# Mutations in a nanobody against a Metabacillus DUF1798 family protein

The target is a DUF1798 family protein from Metabacillus.

Target sequence: MKKLEERIVYYSKQLLLYNDECLNRFMNGMKKEDVLFFEQVKPEFEAITEVARKWKEEAVNWVKEKKPKYIHELQIDSTIQNIEQIILQSFYKDTNKQRFTNLHHSVQYVLDSIISETEKSNKVNF

Starting nanobody sequence: QVQLQESGGGLVQAGGSLRLSCAASGSSFPFSRAGWYRQAPGKQREFVAISRTSFDLYAGSVKGRFTISRDNAKNTVYLQMNSLEPEDTAVYYCNVMDGGGGYWGQGTQVTVSA

Here is the predicted structure of the unmutated complex.
Amino acid sequence: MKKLEERIVYYSKQLLLYNDECLNRFMNGMKKEDVLFFEQVKPEFEAITEVARKWKEEAVNWVKEKKPKYIHELQIDSTIQNIEQIILQSFYKDTNKQRFTNLHHSVQYVLDSIISETEKSNKVNF
Amino acid sequence: QVQLQESGGGLVQAGGSLRLSCAASGSSFPFSRAGWYRQAPGKQREFVAISRTSFDLYAGSVKGRFTISRDNAKNTVYLQMNSLEPEDTAVYYCNVMDGGGGYWGQGTQVTVSA
Repeated sequence: MKKLEERIVYYSKQLLLYNDECLNRFMNGMKKEDVLFFEQVKPEFEAITEVARKWKEEAVNWVKEKKPKYIHELQIDSTIQNIEQIILQSFYKDTNKQRFTNLHHSVQYVLDSIISETEKSNKVNF
Repeated sequence: QVQLQESGGGLVQAGGSLRLSCAASGSSFPFSRAGWYRQAPGKQREFVAISRTSFDLYAGSVKGRFTISRDNAKNTVYLQMNSLEPEDTAVYYCNVMDGGGGYWGQGTQVTVSA
């Protein structure tokens, strides 16, 4: 139980960092004509989505075990899809700023909610 | 529009300490996240530390030696760097984020001599 919560918090924090870095790239990064798919996009996409895959495994188990009121399995799946879009759009910028920041916020909300709920559980389980 | 001003860099001997400050001015306060990145000569900019509302996160290479903190009333984020090593030599950049975007400072040089 605590090992599950430690793992989900670890991966959630890693994904929050990556989500922040993608926002920074979108706002302040290179021009899209300078983007190199095989040298930049593909390696980052694969690295981040591997962490997201591990996060999903832990998050699905956590939802089944803790049955949190506002986090459901469909939100876990949609968060994976949103992370994939955040990575790609941070490089290619085929979407406007408002749409990108809304997507970023959606990912952040789920990750922050999981961290917050596990912190509440840890205090109660003492 | 947000402007960031870093200060506190300089030359220090290995084992020494420095405290970096980043003061924010502009219209978007308080920031939801504030942090530090660094770039050594010939290397890519790398993550150092970030302060979020409920937790701080550190790069493994600096965990236990560096401490991030912030004073929201002064719109300032700090990086206390202890037990400095020559490998910490870099230009340190402040980064802050709100719901509308991310902002960078101009950087401050930290040089750690053997």

All structures and binding effects described here are predicted by computation, and none has been measured experimentally.

Step 1. The starting nanobody, the first template, receives L57E in CDR2 and G102S in CDR3. L57 rests against target L17, and the G102 backbone hydrogen-bonds to target N28. Predicted binding is essentially unchanged, and neither mutation is kept. E57 forms a salt bridge with target K13, while S102 touches target L23 and M27 and hydrogen-bonds to N24, so gains may simply offset losses.

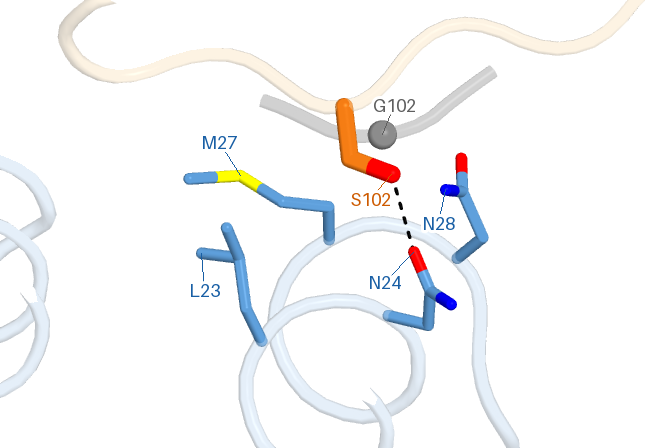
Binder G102S near target L23, N24, M27 and N28, with the old side chain gray, the new one orange and target residues blue. Dashes in these pictures mark polar contacts in a single prediction; a bond that most other predictions lack is treated as absent in the text.

Step 2. R33L in CDR1 is paired with I50P in CDR2. R33 lies against target D20, forms a salt bridge with it and hydrogen-bonds to target H104 and Q108; I50 only grazes D20. The variant ranks worse and is dropped. It has no reliable pose, but leucine cannot make those polar bonds, and proline may distort the backbone.

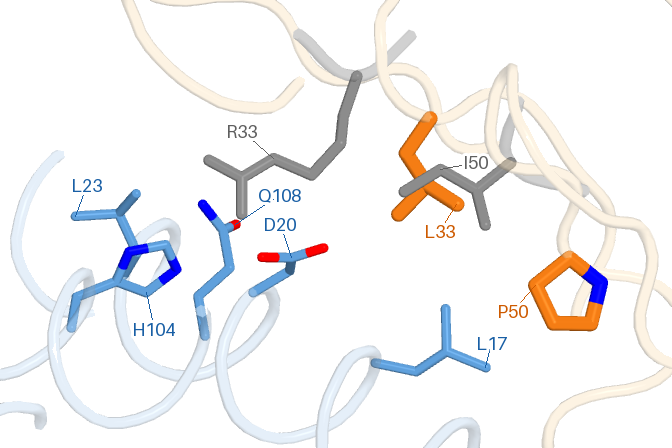
Binder R33L and I50P near target D20, H104 and Q108.

Step 3. R33S shortens the side chain paired with target D20, and G101V enlarges a CDR3 residue that brushes target M27. The modelled interaction gets weaker, so the template stands. The new contacts are uncertain, and either mutation could be responsible.

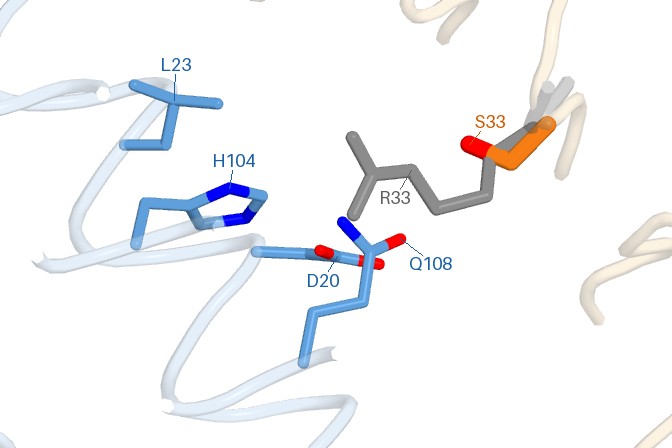
Binder R33S beside target D20, H104 and Q108.

Step 4. F55L replaces a CDR2 ring lying against target K13, L16 and I115, while G102D adds charge where the backbone bonds to target N28. The pair is predicted to impair binding and is discarded. No dependable pose emerges, though leucine might cover that largely nonpolar patch less fully.

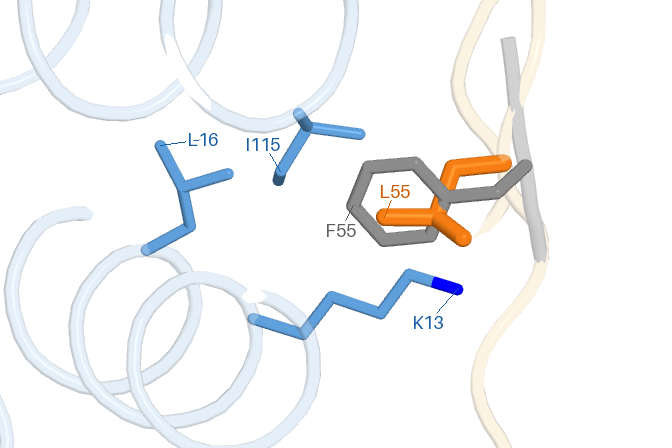
Binder F55L, overlaid on the template's pose, with target K13, L16 and I115.

Step 5. CDR3 receives N95Y and G99Q. N95 hydrogen-bonds to target N24, whereas G99 has no consistent partner. The predicted effect is negative, and both are set aside. The geometry is unresolved, but tyrosine may be too bulky to stand in for asparagine.

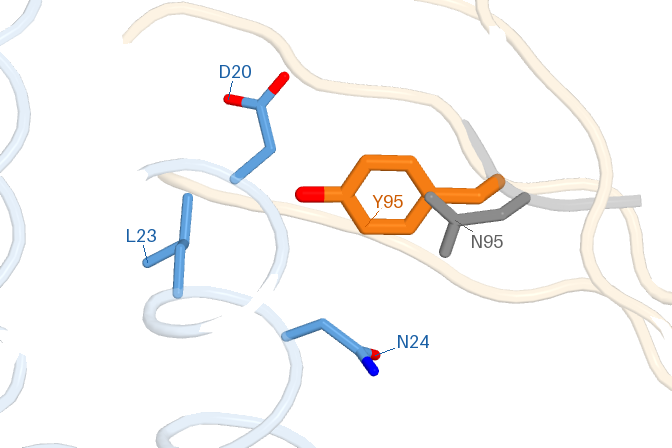
Binder N95Y near target D20, L23 and N24.

Step 6. R33Q removes the charge facing target D20, and G100K adds one where the CDR3 backbone hydrogen-bonds to target K97. This variant ranks worse and is not kept. Repulsion between the two lysines is conceivable, although there is no trustworthy pose to support it.

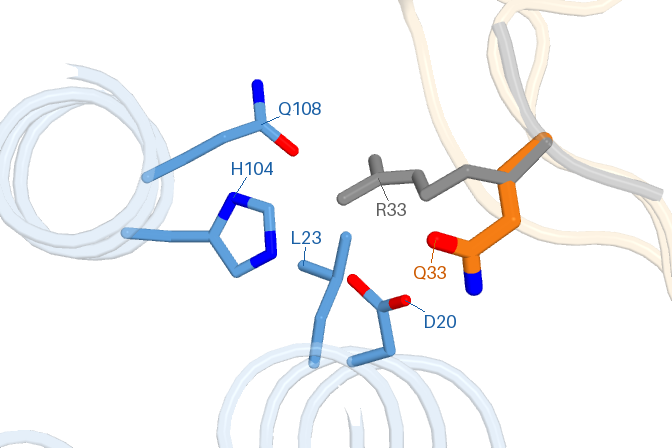
Binder R33Q, overlaid on the template's pose, with target D20, H104 and Q108.

Step 7. R33S and L57E together alter the residues touching target D20 and L17, respectively. The modelled interaction weakens, leaving the template in place, and no clear pose forms. Because L57E was tolerated in step 1, suspicion falls on the serine, though G102S may have masked a cost there.

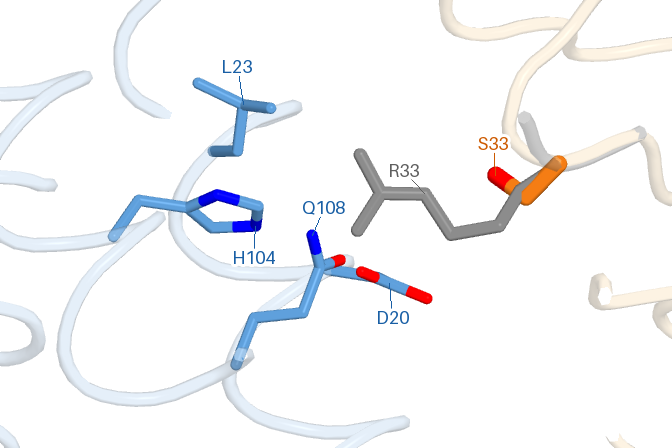
Binder R33S, overlaid on the template's pose, with target D20, H104 and Q108.

Step 8. R33K keeps a positive charge opposite target D20, and G101V adds a branched side chain near target M27. The combination is predicted to impair binding and is dropped. Its contacts cannot be assigned, but charge at position 33 appears insufficient to carry this pair.

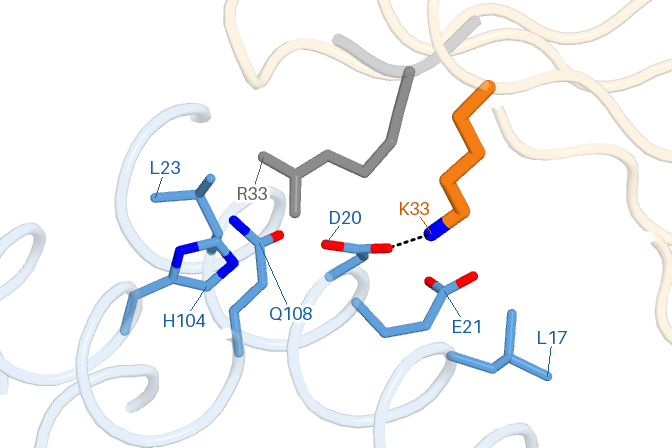
Binder R33K near target D20, E21, H104 and Q108.

Step 9. G101F and G102S replace adjacent glycines, one skimming target M27 and the other bonded to target N28. The template is retained, as the predicted effect is negative. The pose is uncertain, but since G102S was tolerated in step 1, the bulky phenylalanine or the loss of both flexible residues may be the cause.

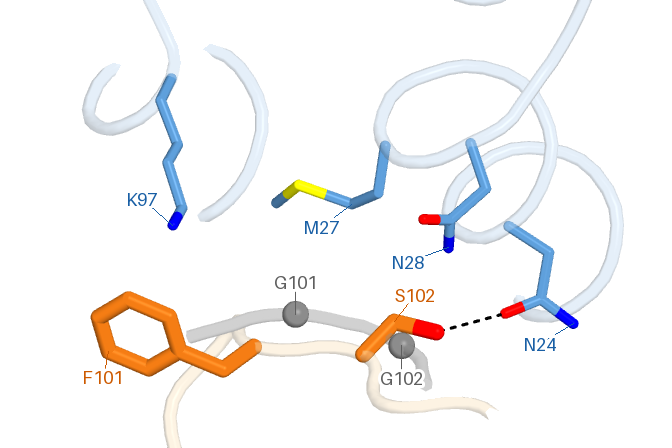
Binder G101F and G102S near target N24, M27, N28 and K97.

Step 10. R33M makes the partner of target D20 nonpolar, and G101Y puts a ring where glycine lightly meets target M27. The variant ranks worse and is discarded. Its placement is unclear; every replacement of G101 so far accompanies a decline, though none is tested alone.

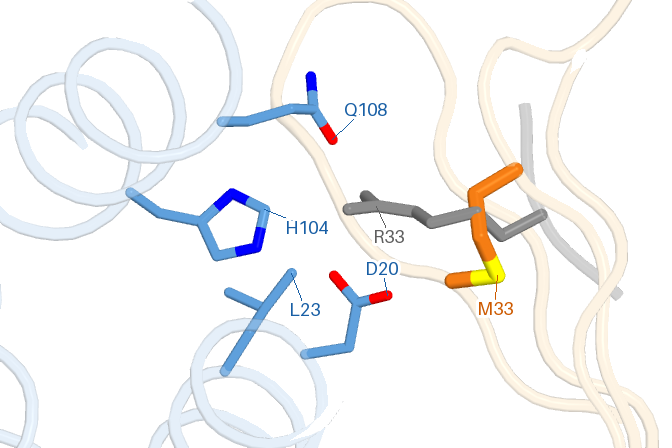
Binder R33M beside target D20, H104 and Q108.

Step 11. R33E reverses the charge paired with target D20, while G102N changes the glycine bonded to target N28. The modelled interaction gets weaker, and neither is adopted. No convincing pose results, but glutamate could plausibly repel D20.

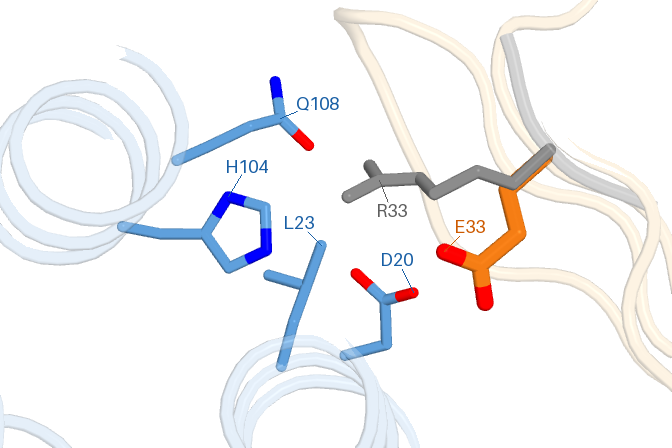
Binder R33E, overlaid on the template's pose, with target D20, H104 and Q108.

Step 12. R33N shortens the residue reaching target D20, H104 and Q108, and L57Y enlarges the one against target L17. The predicted effect is negative, so the template holds. Without reliable contacts, the loss cannot be traced to either site.

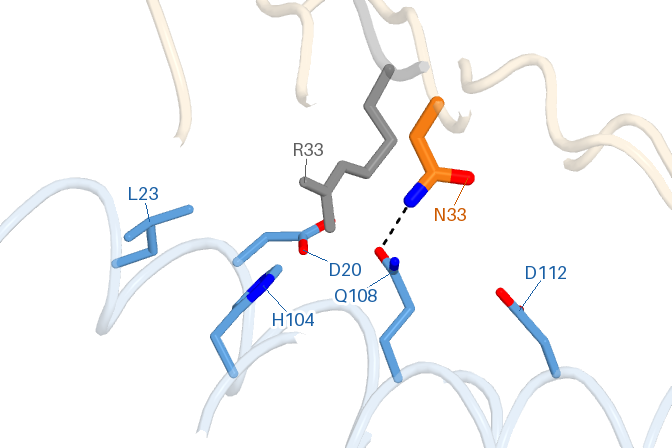
Binder R33N near target D20, H104, Q108 and D112.

Step 13. F55E exchanges the ring on target K13, L16 and I115 for an acid, and D98T alters a CDR3 residue with no stable target contact. The pair ranks worse and is dropped. The pose is unsettled, but a charge probably suits the two aliphatic target residues poorly.

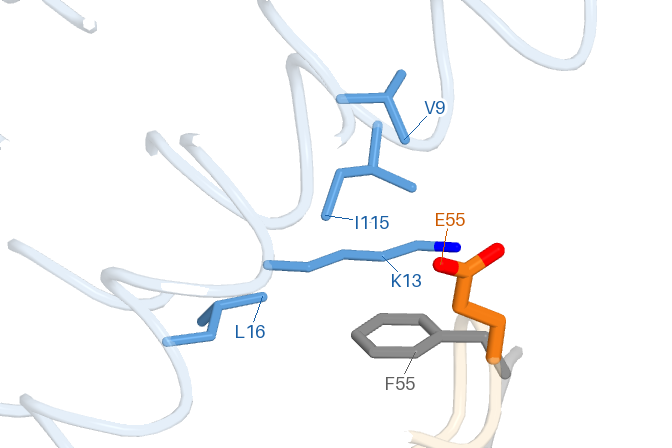
Binder F55E, overlaid on the template's pose, with target K13, L16 and I115.

Step 14. R33A trims away the group bonded to target D20, H104 and Q108, while T53K changes a CDR2 residue with no regular partner. The pair is predicted to improve binding and becomes the template. A33 only grazes D20, and K53 makes no lasting contact, so the contacts do not explain the gain. R33 is evidently dispensable in this combination, but neither mutation can be credited alone.

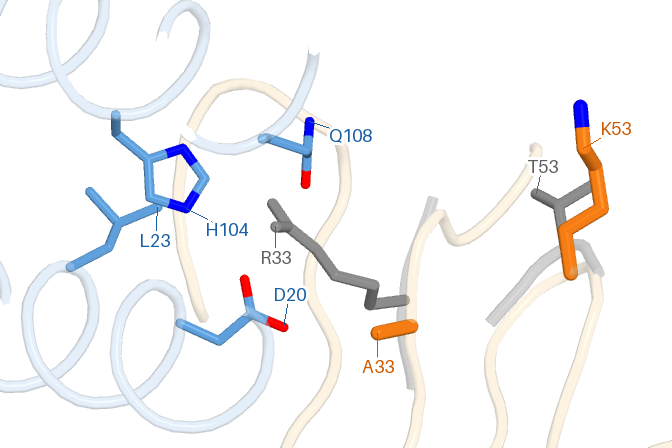
Binder R33A and T53K, with target D20, L23, H104 and Q108.

Step 15. The new template receives R52I and S54F in CDR2. R52 forms salt bridges with target D20 and D112 and hydrogen-bonds to Q108; S54 brushes target I115 and E119. The modelled interaction gets far weaker, and both are rejected. No reliable pose remains, plausibly because isoleucine cannot pair with the two acids.

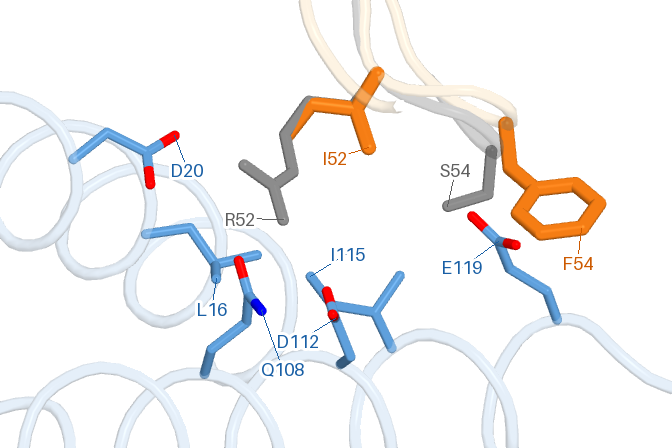
Binder R52I and S54F, overlaid on the template's pose, with target D20, D112, I115 and E119.

Step 16. R52H replaces the arginine bridging target D20 and D112, and F55Y adds a hydroxyl to the ring on target K13, L16 and I115. The variant ranks far worse and is not kept. Its contacts are uncertain; shorter, mostly neutral histidine probably substitutes poorly for arginine, although the hydroxyl may also contribute.

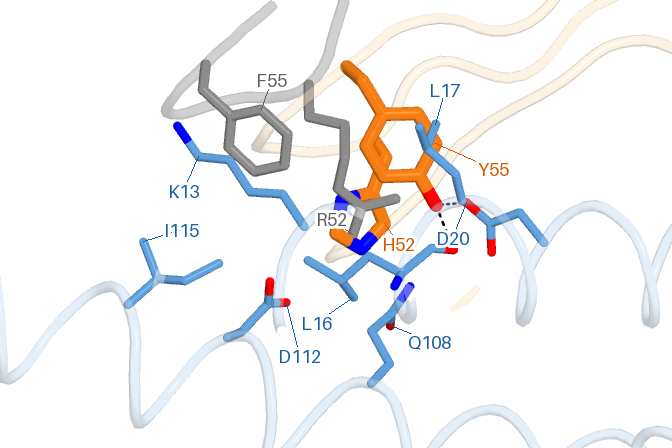
Binder R52H and F55Y near target K13, L16, D20, D112 and I115.

Step 17. CDR3 receives M97I and G100H. In this template, M97 sits against target D20 and L23, and G100 only skims target M27, K97 and T101. The predicted effect is strongly positive, and both are carried forward. I97 keeps the same partners, while the H100 backbone hydrogen-bonds to target K97, as glycine did in the starting nanobody. A branched side chain and one less glycine may steady the loop, but their contributions are not separated.

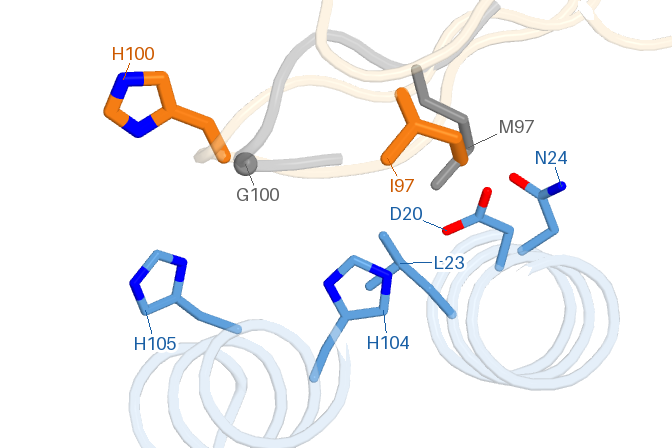
Binder M97I and G100H, with target D20, L23, N24 and H104.

Step 18. R52H and L57S are applied to the updated template, where R52 touches target L16 and forms a salt bridge with D20, and L57 rests on target L17. They are predicted to impair binding severely and are discarded. H52 still touches L16 but offers D20 only a hydrogen bond, and S57 scarcely reaches L17. Binder S32 gains a hydrogen bond to target Q108, while binder Y37 and G102 lose their contacts with target E21 and N28, respectively. Weaker anchoring through CDR2 may therefore shift the wider interface.

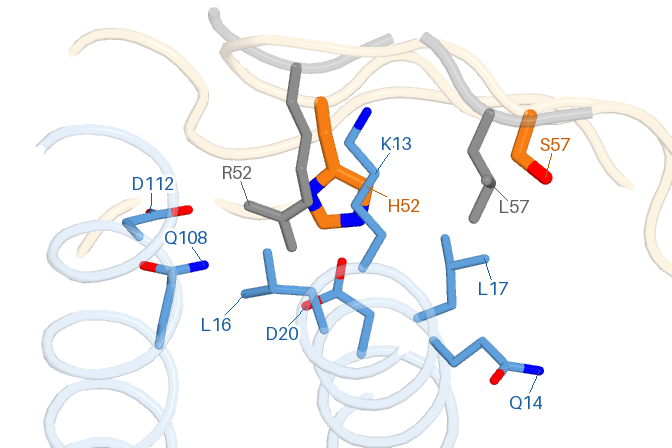
Binder R52H and L57S near target L16, L17, D20 and Q108.

The best design is the template from step 17, carrying R33A, T53K, M97I and G100H. It ranks far better than the starting nanobody, and its interface is predicted with moderate confidence.

Final sequence: QVQLQESGGGLVQAGGSLRLSCAASGSSFPFSAAGWYRQAPGKQREFVAISRKSFDLYAGSVKGRFTISRDNAKNTVYLQMNSLEPEDTAVYYCNVIDGHGGYWGQGTQVTVSA

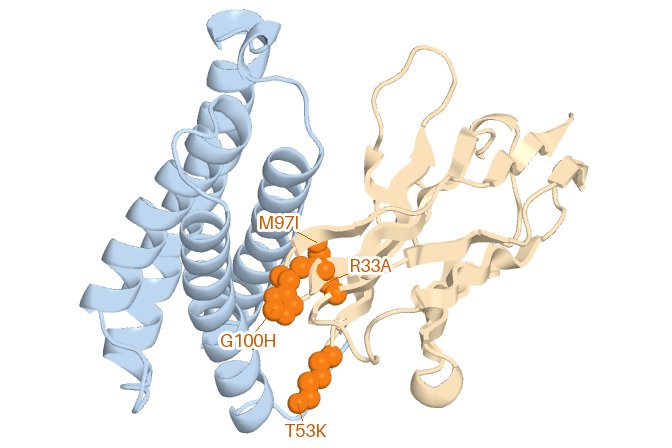
The whole final complex, with the target pale blue, the binder pale orange and side chains that differ from the start as orange spheres.

Against this helical surface, the predictions favor arginine at binder position 52 to pair with target D20, flanked by nonpolar side chains: binder F55 on target K13, L16 and I115, and binder F47 and L57 on target L17. Binder Y37 and N95 supply hydrogen bonds to target E21 and N24, respectively, and binder W104 lies across target N24 and N28, although the framework residues Y37, F47 and W104 are never varied.

In CDR3, the predictions favor I97 against target D20 and L23 together with H100, with the backbones of H100 and G102 bonding to target K97 and N28. Alanine at binder position 33 is favored in combination with K53, whereas every other replacement tried there belongs to a variant that ranks worse. Replacing R52 is the clearest thing to avoid, followed by replacing F55 or G101 and placing a bulky ring at position 95. Each of these preferences is inferred from paired mutations.